Engineer: The target is a zinc finger CHC2-type domain-containing protein from Segatella copri: MDINEIKQVPIVDFLYILGIEPVKHKASGLWYHAPYRNDRNPSLRVSTDKNVWYDYGIARGGDIFNLAGGIHQQQ

The starting antibody Fv, numbered sequentially along each chain: VH: QVQLVQSGAEVKKPGASVKVSCKASGYLSILYRIHWVRQAPGQRLEWMGWINHYFNIIRYSQKFQDRVTITRDTSTTTAYMELSSLRSEDTAVYYCALVLGETLEHFKQIWGQGTMVTVSS VL: DIVMTQSPDSLAVSLGERATINCKSSQSLLRSLTGKNLLAWYQQKPGQPPNLLIYWASTRASGVPDRFSGSGSGTDFTLTISSLQAEDVAVYYCHQTLQDPETFGGGTKVEIK

Backbone model:
């Protein structure tokens, strides 16, 4: 899959395809346990409007590429 | 155009294991799942599990979890399904299916040709 | 497990007439996050793998003729073939993907009357 096809994929759908579901649905966004670390509280927020994420447990965020890279590294 | 080519038919005795391969020819998205589904003669389809080939994320049906192992080889874009402790009721056609974007606007599904596994004493 | 119940088990229909197949799930198939019912319909001919017809209960897959339509929501779903053709002789299955394990209906065999 080329880089432009990945950029257009909603993060929520990317995570769903990997079998990863949000644990809370709020007006602020969809909240997940961060899939790339041992995250006991749902610290990962996904913004569906902007298609970005932010992990409040490590104060880092990004786009789908940053998320995919983090998940791949935990292989 | 992607194709899935499965390994050939197998005849096994009870208690043996079988390993079926599913080779993808062509482009593979990191968003795909490869599902394994079987169908005993004259019966409904039965889901066994899936793998995301790129991330090596695997899910198993609880029914098969103790006997099935799904693996992949990234260098050949091949998925494998191994079923152990075979019984006569495991006689079935085993399919792999590439599923892309079930929740996306670009839904696509491609099936392998099927692999007949016959378990007889 | 979500039990999928199809009716009828078999169906004989004259060429050009309507075929109607029902599928009932033991639980709602609505995914609240997306508002989609995770119900698919497949056609399977002897010696062939299944062929996807409908996903999300009512969306036709690419290349599927307009005579195939799906409807329903929640627990009750219908596949309709509006004008049966000879090539539509097959077994049809419903399939849910909302909850692991994914499960299929028992199948409906459609024949020419």
């Amino acid at each position: 899959m080329d880089i432009n096809e990945i950029k257009q994929v909603p993060i929520v759908d990317f995570l769903y395809i990997l079998g990863i579901e949000p644990v809370k649905h709020k007006a602020s966004g969809l909240w997940y346990h961060a899939p790339y670390r041992n995250d006991r509280n749902p610290s990962l927020r996904v913004s569906t409007d902007k298609n970005v994420w932010y992990d409040y447990g490590i104060a880092r965020g990004g786009d789908i590429f940053n998320l995919a890279g983090g998940i791949h590294q935990q292989q | 155009q992607v194709q899935l080519v499965q390994s050939g038919a197998e005849v096994k005795k009870p208690g043996a294991s079988v390993k079926v391969s599913c080779k993808a020819s062509g482009y593979l998205s990191i968003l795909y799942r490869i599902h394994w589904v079987r169908q005993a003669p004259g019966q409904r389809l039965e889901w066994m599990g899936w793998i995301n080939h790129y991330f090596n994320i695997i899910r198993y049906s609880q029914k098969f979890q103790d006997r099935v192992t799904i693996t992949r080889d990234t260098s050949t874009t091949t998925a494998y399904m191994e079923l152990s402790s075979l019984r006569s009721e495991d006689t079935a056609v085993y399919y792999c299916a590439l599923v892309l974007g079930e929740t996306l606007e670009h839904f696509k599904q491609i099936w392998g040709q099927g692999t007949m596994v016959t378990v007889s004493s | 497990d979500i039990v999928m119940t199809q009716s009828p088990d078999s169906l004989a229909v004259s060429l050009g007439e309507r075929a109607t197949i029902n599928c009932k799930s033991s639980q709602s198939l609505l995914r609240s996050l997306t508002g989609k019912n995770l119900l698919a319909w497949y056609q399977q001919k002897p010696g062939q793998p299944p062929n996807l017809l409908i996903y999300w209960a009512s969306t036709r897959a690419s290349g599927v003729p307009d005579r195939f339509s799906g409807s329903g929501s929640g627990t009750d779903f219908t596949l309709t073939i509006s004008s049966l053709q000879a090539e539509d002789v097959a077994v049809y299955y419903c399939h849910q993907t909302l909850q692991d394990p994914e499960t299929f209906g028992g199948g409906t065999k459609v024949e020419i009357k």

Analyst: All structures and binding outcomes here are computed; none is a measurement.

Engineer: What does the first trial, VH R33->A in CDR-H1, do?

Analyst: Predicted affinity is far lower, so the starting design stays as the parent. The arginine lies against target I17 and hydrogen-bonds to the backbone of target Y16 and I17. Alanine is too short for either job, which may be why no reliable complex emerges.

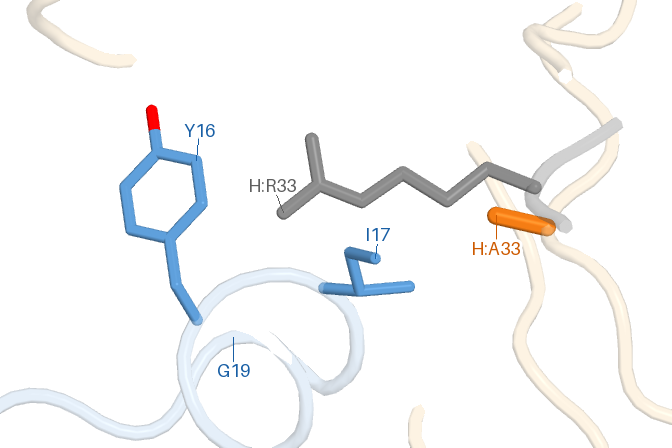
VH R33->A near target Y16, I17 and G19, with the old side chain gray, the new one orange and the target's residues blue. Only one of the repeated predictions is pictured each time, with dashes for its possible hydrogen bonds; only those that persist from model to model count as bonds in the text.

Engineer: How about VH N52->H in CDR-H2 together with VL D100->L in CDR-L3?

Analyst: That is a better predicted binder, and it becomes the parent. Histidine touches target L18, as asparagine does, while VL position 100 makes no lasting contact either way. Elsewhere, VH L104 gains target V9 and the VL T97 backbone bonds to target Y16, but VH S29 leaves target M1 and VH R33 loses its bond to Y16. Neither swap can take the credit alone.

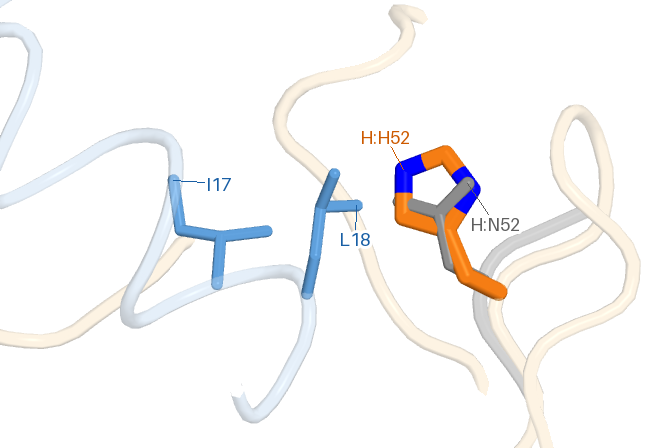
VH N52->H beside target I17 and L18.

Engineer: What happens with VH R33->L?

Analyst: It is far inferior by the score and is dropped. Leucine keeps some nonpolar bulk but cannot supply arginine's remaining hydrogen bond, to the backbone of target I17. That bond may matter in this parent, though the variant has no dependable pose to inspect.

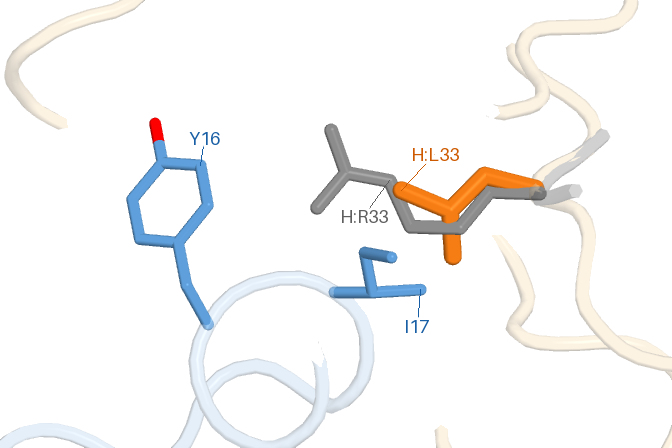
VH R33->L near target Y16 and I17.

Engineer: And VH W50->T with VH Y54->H, both in CDR-H2?

Analyst: The pair makes a much poorer predicted binder, so the parent stands. The tryptophan covers target L18 and G19, and the tyrosine meets target H72. With both shrunk, the binder cannot be placed with confidence. Lost aromatic surface is a plausible cause, but the two effects cannot be separated.

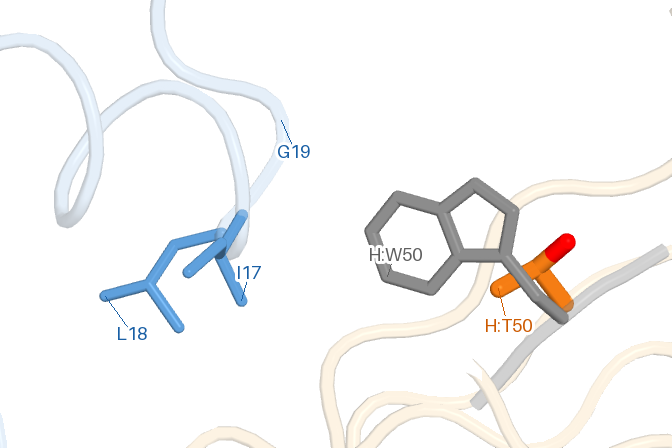
VH W50->T near target I17, L18 and G19.

Engineer: What about VL S32->F in CDR-L1?

Analyst: Predicted affinity is higher, and the swap is carried forward. Serine has no consistent partner, whereas the phenyl ring reaches H25 on a target strand. VH Y27 and S29 also gain hydrogen bonds to target E5, while VL T97 loses its bond to target Y16. The benefit could come from the ring contact, the wider adjustment or both.

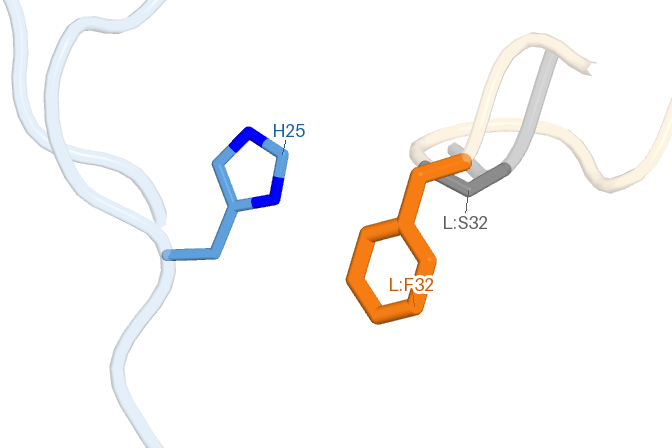
VL S32->F beside target H25.

Engineer: Suppose we combine VH G101->W in CDR-H3 with VL L38->M.

Analyst: The result is far inferior by the score, and neither swap is kept. The old residues only graze the target; now tryptophan presses on target I17 and methionine on target Y16. VH L31 and H52 gain contacts too, but the bonds from VH Y27 and S29 to target E5 disappear. The added bulk may disturb the fit, so more contact need not mean a better design.

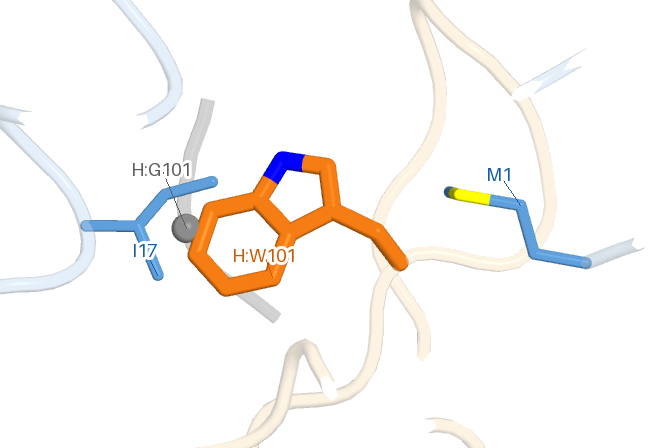
VH G101->W near target M1 and I17, with the old binder laid onto the new pose.

Engineer: What does VH R33->L do on the current parent?

Analyst: Here it gives a better predicted binder and becomes the new parent. Arginine's bonds to the backbone of target Y16 and I17 go, but leucine still rests on I17, a natural nonpolar partner. The pose shifts: VH I30 trades target I3 for I6 and V9, VH L31 gains target D13, and some contacts with target E5 are lost. The two parents given this swap differ only by VL S32->F, so its effect depends on that background, perhaps because the phenylalanine helps support the shifted pose.

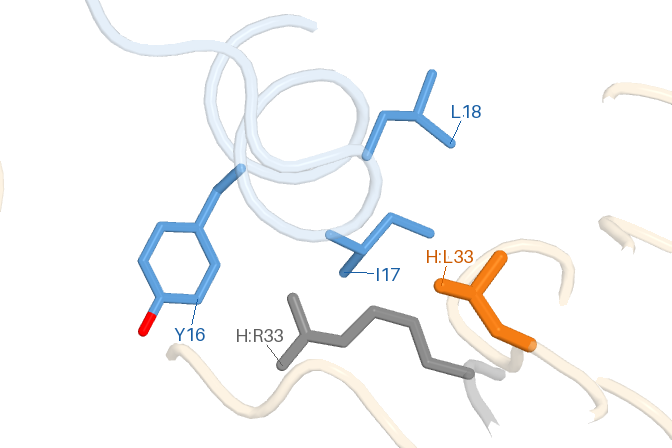
VH R33->L beside target Y16, I17 and L18.

Engineer: How does VH H52->Y fare?

Analyst: Predicted affinity is much lower, so histidine stays. In the parent it sits against F14 on a target helix. Tyrosine meets target V9 instead, and the binder docks differently, suggesting that the larger ring does not fit the same space.

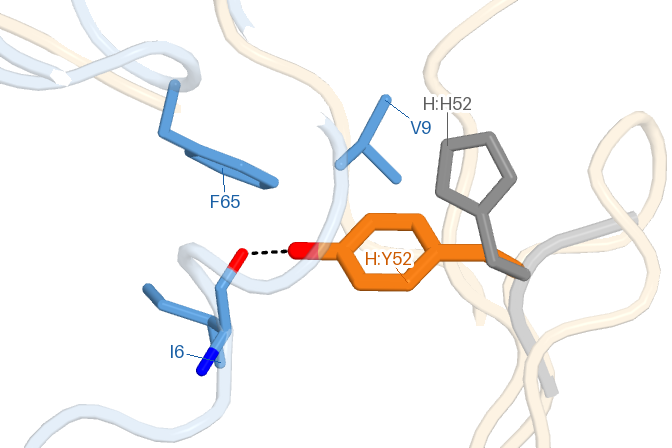
VH H52->Y near target I6, V9 and F65, with the old binder laid onto the new pose.

Engineer: And VH L31->F in CDR-H1?

Analyst: It is a far poorer predicted binder, and we keep the parent. Leucine nestles among target V9, D13 and I17, while phenylalanine yields no trustworthy pose. Both are hydrophobic, so size and shape are the likely issue: a rigid ring may not fit where a branched chain does.

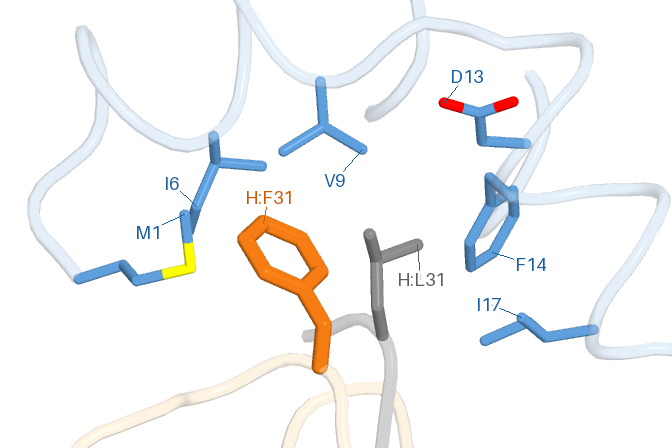
VH L31->F among target M1, I6, V9, D13, F14 and I17.

Engineer: What comes of VH R59->K in CDR-H2?

Analyst: That is inferior by the score, so arginine remains. It only brushes target I71 and Q75, and lysine, despite the same charge, has no persistent contact. VH Y54 also loses target F65, and VH T103 loses its hydrogen bond to target D13. The cost may lie in these indirect changes.

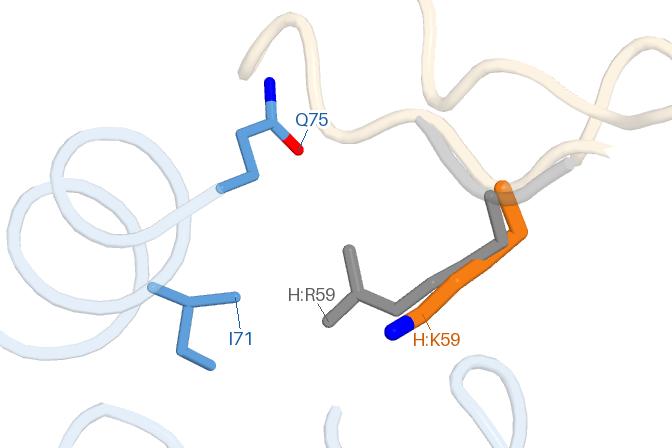
VH R59->K near target I71 and Q75.

Engineer: What about VH I57->N in the same loop?

Analyst: Predicted affinity is far lower, and the swap is discarded. Isoleucine lies along a target helix, against A68, I71 and H72. Asparagine is similar in size but polar, probably a poor match for that largely nonpolar surface, and the docking becomes uncertain.

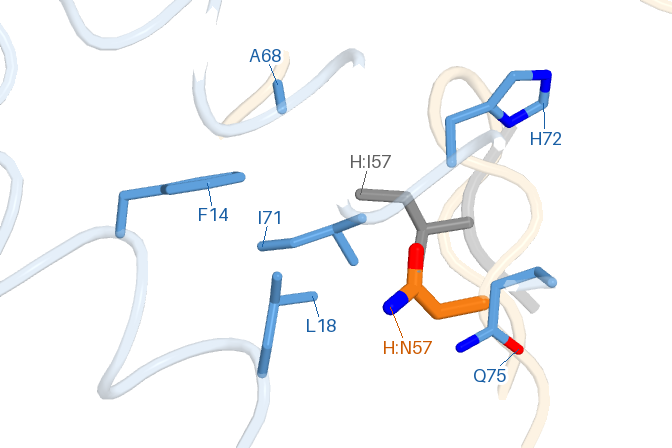
VH I57->N near target F14, L18, A68, I71, H72 and Q75.

Engineer: Next, VH L33->P?

Analyst: The variant is much inferior by the score, so leucine is retained. Leucine contacts target I17, whereas proline leaves no well-defined complex. Proline has less reach, lacks a backbone NH and restricts the chain, so it may both lose that contact and distort CDR-H1.

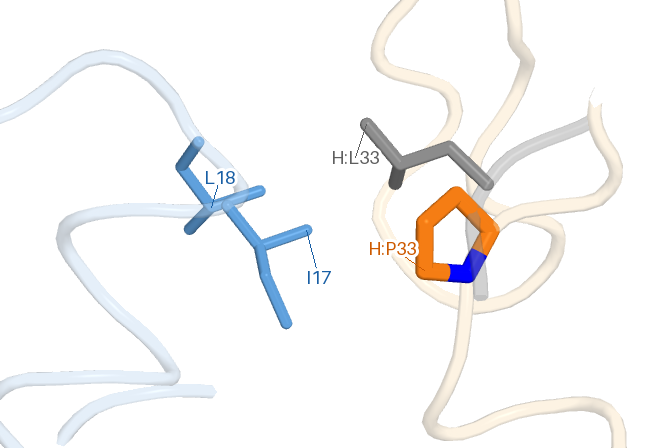
VH L33->P near target I17 and L18.

Engineer: How does VH Y54->K turn out?

Analyst: It makes a much poorer predicted binder and is not kept. Tyrosine spans target I6 and F65. Lysine just skims I6, and VH H52 loses target F14 as well. A flexible, charged chain seems a poor substitute for a flat ring on this hydrophobic patch.

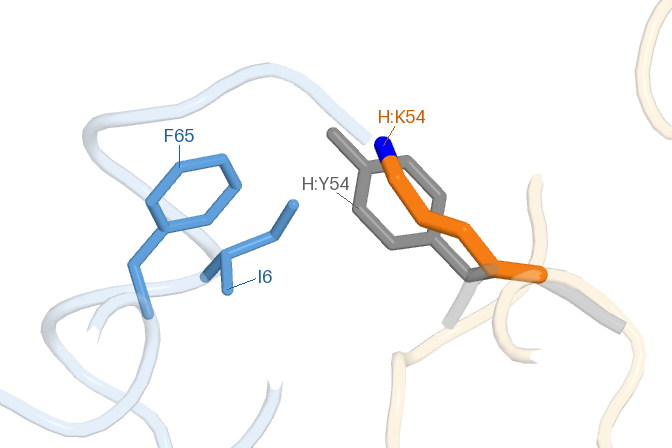
VH Y54->K beside target I6 and F65.

Engineer: And two CDR-H3 swaps, VH T103->G and VH E105->I?

Analyst: Predicted affinity is much lower, leaving the parent unchanged. Threonine hydrogen-bonds to target D13 and touches both D13 and Y16; glycine keeps none of that. VH position 105 has no regular target contact with either residue, and VH Y54 loses target F65. The missing threonine is the likelier cause, though this pair cannot prove it.

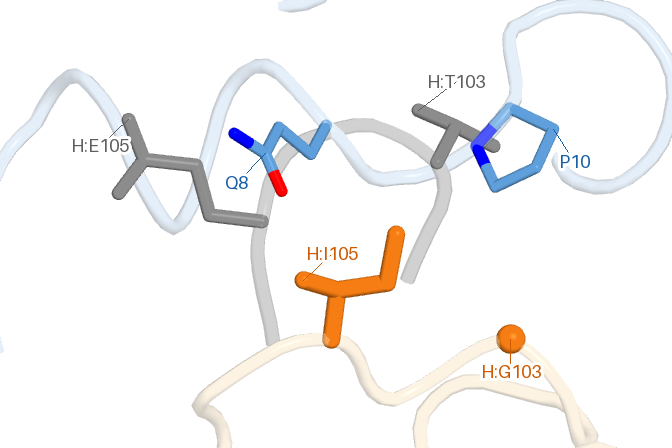
VH T103->G and VH E105->I with target Q8 and P10, the old binder laid onto the new pose.

Engineer: What if VH T103->G is paired with VH Y32->F in CDR-H1?

Analyst: This is far inferior by the score too, and neither swap carries forward. Glycine hardly reaches target D13, and phenylalanine loses tyrosine's faint touch on target I17. CDR-H2 gains contacts with target F14, L18 and H72, but VH Y27 leaves target M1 and VH Y54 leaves target F65. Both pairs remove the threonine, which strengthens the case for it without isolating it.

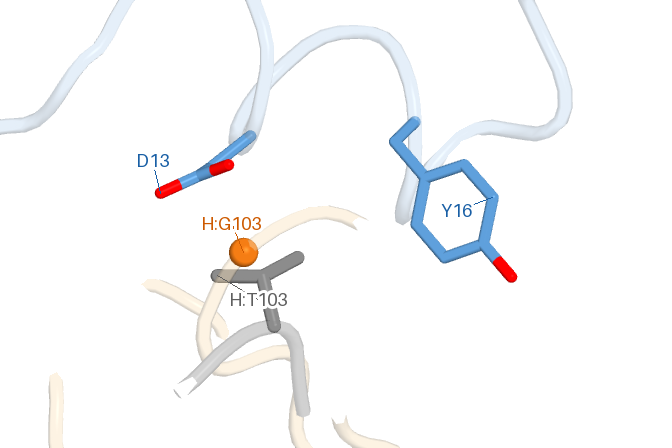
VH T103->G near target D13 and Y16.

Engineer: What does VH I58->S in CDR-H2 do?

Analyst: It gives a far poorer predicted binder with no credible pose, so isoleucine stays. Its hydrogen bond to target Q75 uses the backbone, which serine also has, so the contacts do not explain the result. The side chain may help hold the loop in shape.

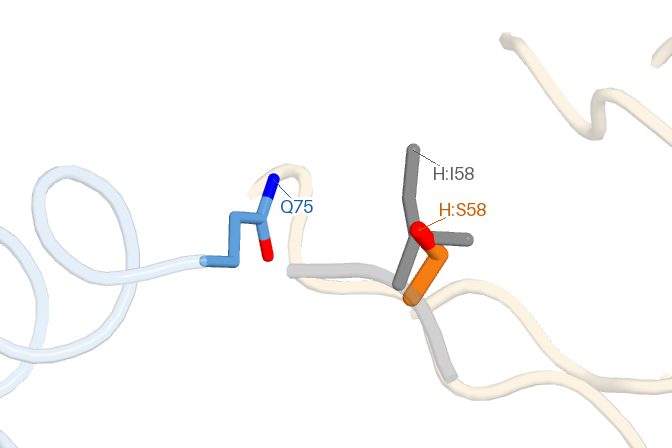
VH I58->S near target Q75.

Engineer: Which design is best overall?

Analyst: The one carrying VH R33->L, VH N52->H, VL S32->F and VL D100->L. It is a far better predicted binder than the start, with a confidently modelled interface, although VL F32 no longer shows a clear contact with target H25.

Its sequences are: VH: QVQLVQSGAEVKKPGASVKVSCKASGYLSILYLIHWVRQAPGQRLEWMGWIHHYFNIIRYSQKFQDRVTITRDTSTTTAYMELSSLRSEDTAVYYCALVLGETLEHFKQIWGQGTMVTVSS VL: DIVMTQSPDSLAVSLGERATINCKSSQSLLRFLTGKNLLAWYQQKPGQPPNLLIYWASTRASGVPDRFSGSGSGTDFTLTISSLQAEDVAVYYCHQTLQLPETFGGGTKVEIK

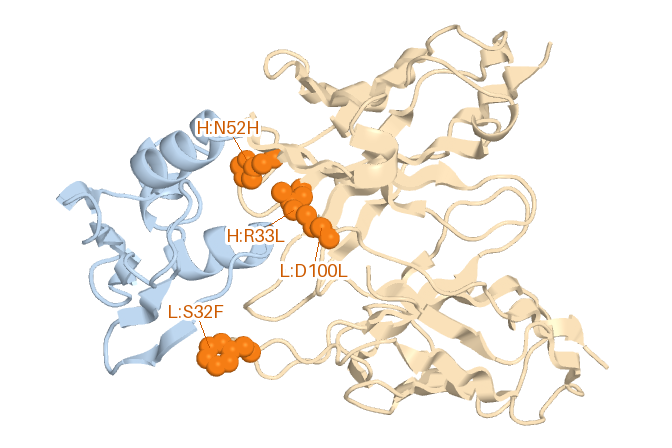
The whole final complex, with the target pale blue, the binder pale orange and the side chains that differ from the start as orange spheres.

Engineer: So what does this target want from a binder?

Analyst: The predictions favor closely fitted nonpolar side chains over its helices. In CDR-H1, VH I30 covers target M1, I6 and V9, while leucines at VH 31 and 33 meet target I17, the latter favored only with VL F32 present. In CDR-H2, they favor rings: VH W50 on target L18, a compact VH H52 on target F14, and VH Y54 and F55 around target F65. VH I57 supplies a branched hydrophobic chain for target A68, I71 and H72.

Polar contacts complete the modelled interface: VH T103 bonds to target D13, and VL R31 bonds to the backbone of target Y16 and forms a salt bridge with target E21. The predictions also favor keeping VH I58 and R59. They argue against larger rings at VH 31 and 52, alanine or proline at VH 33, lysine at VH 54, asparagine at VH 57 and, less certainly, glycine at VH 103.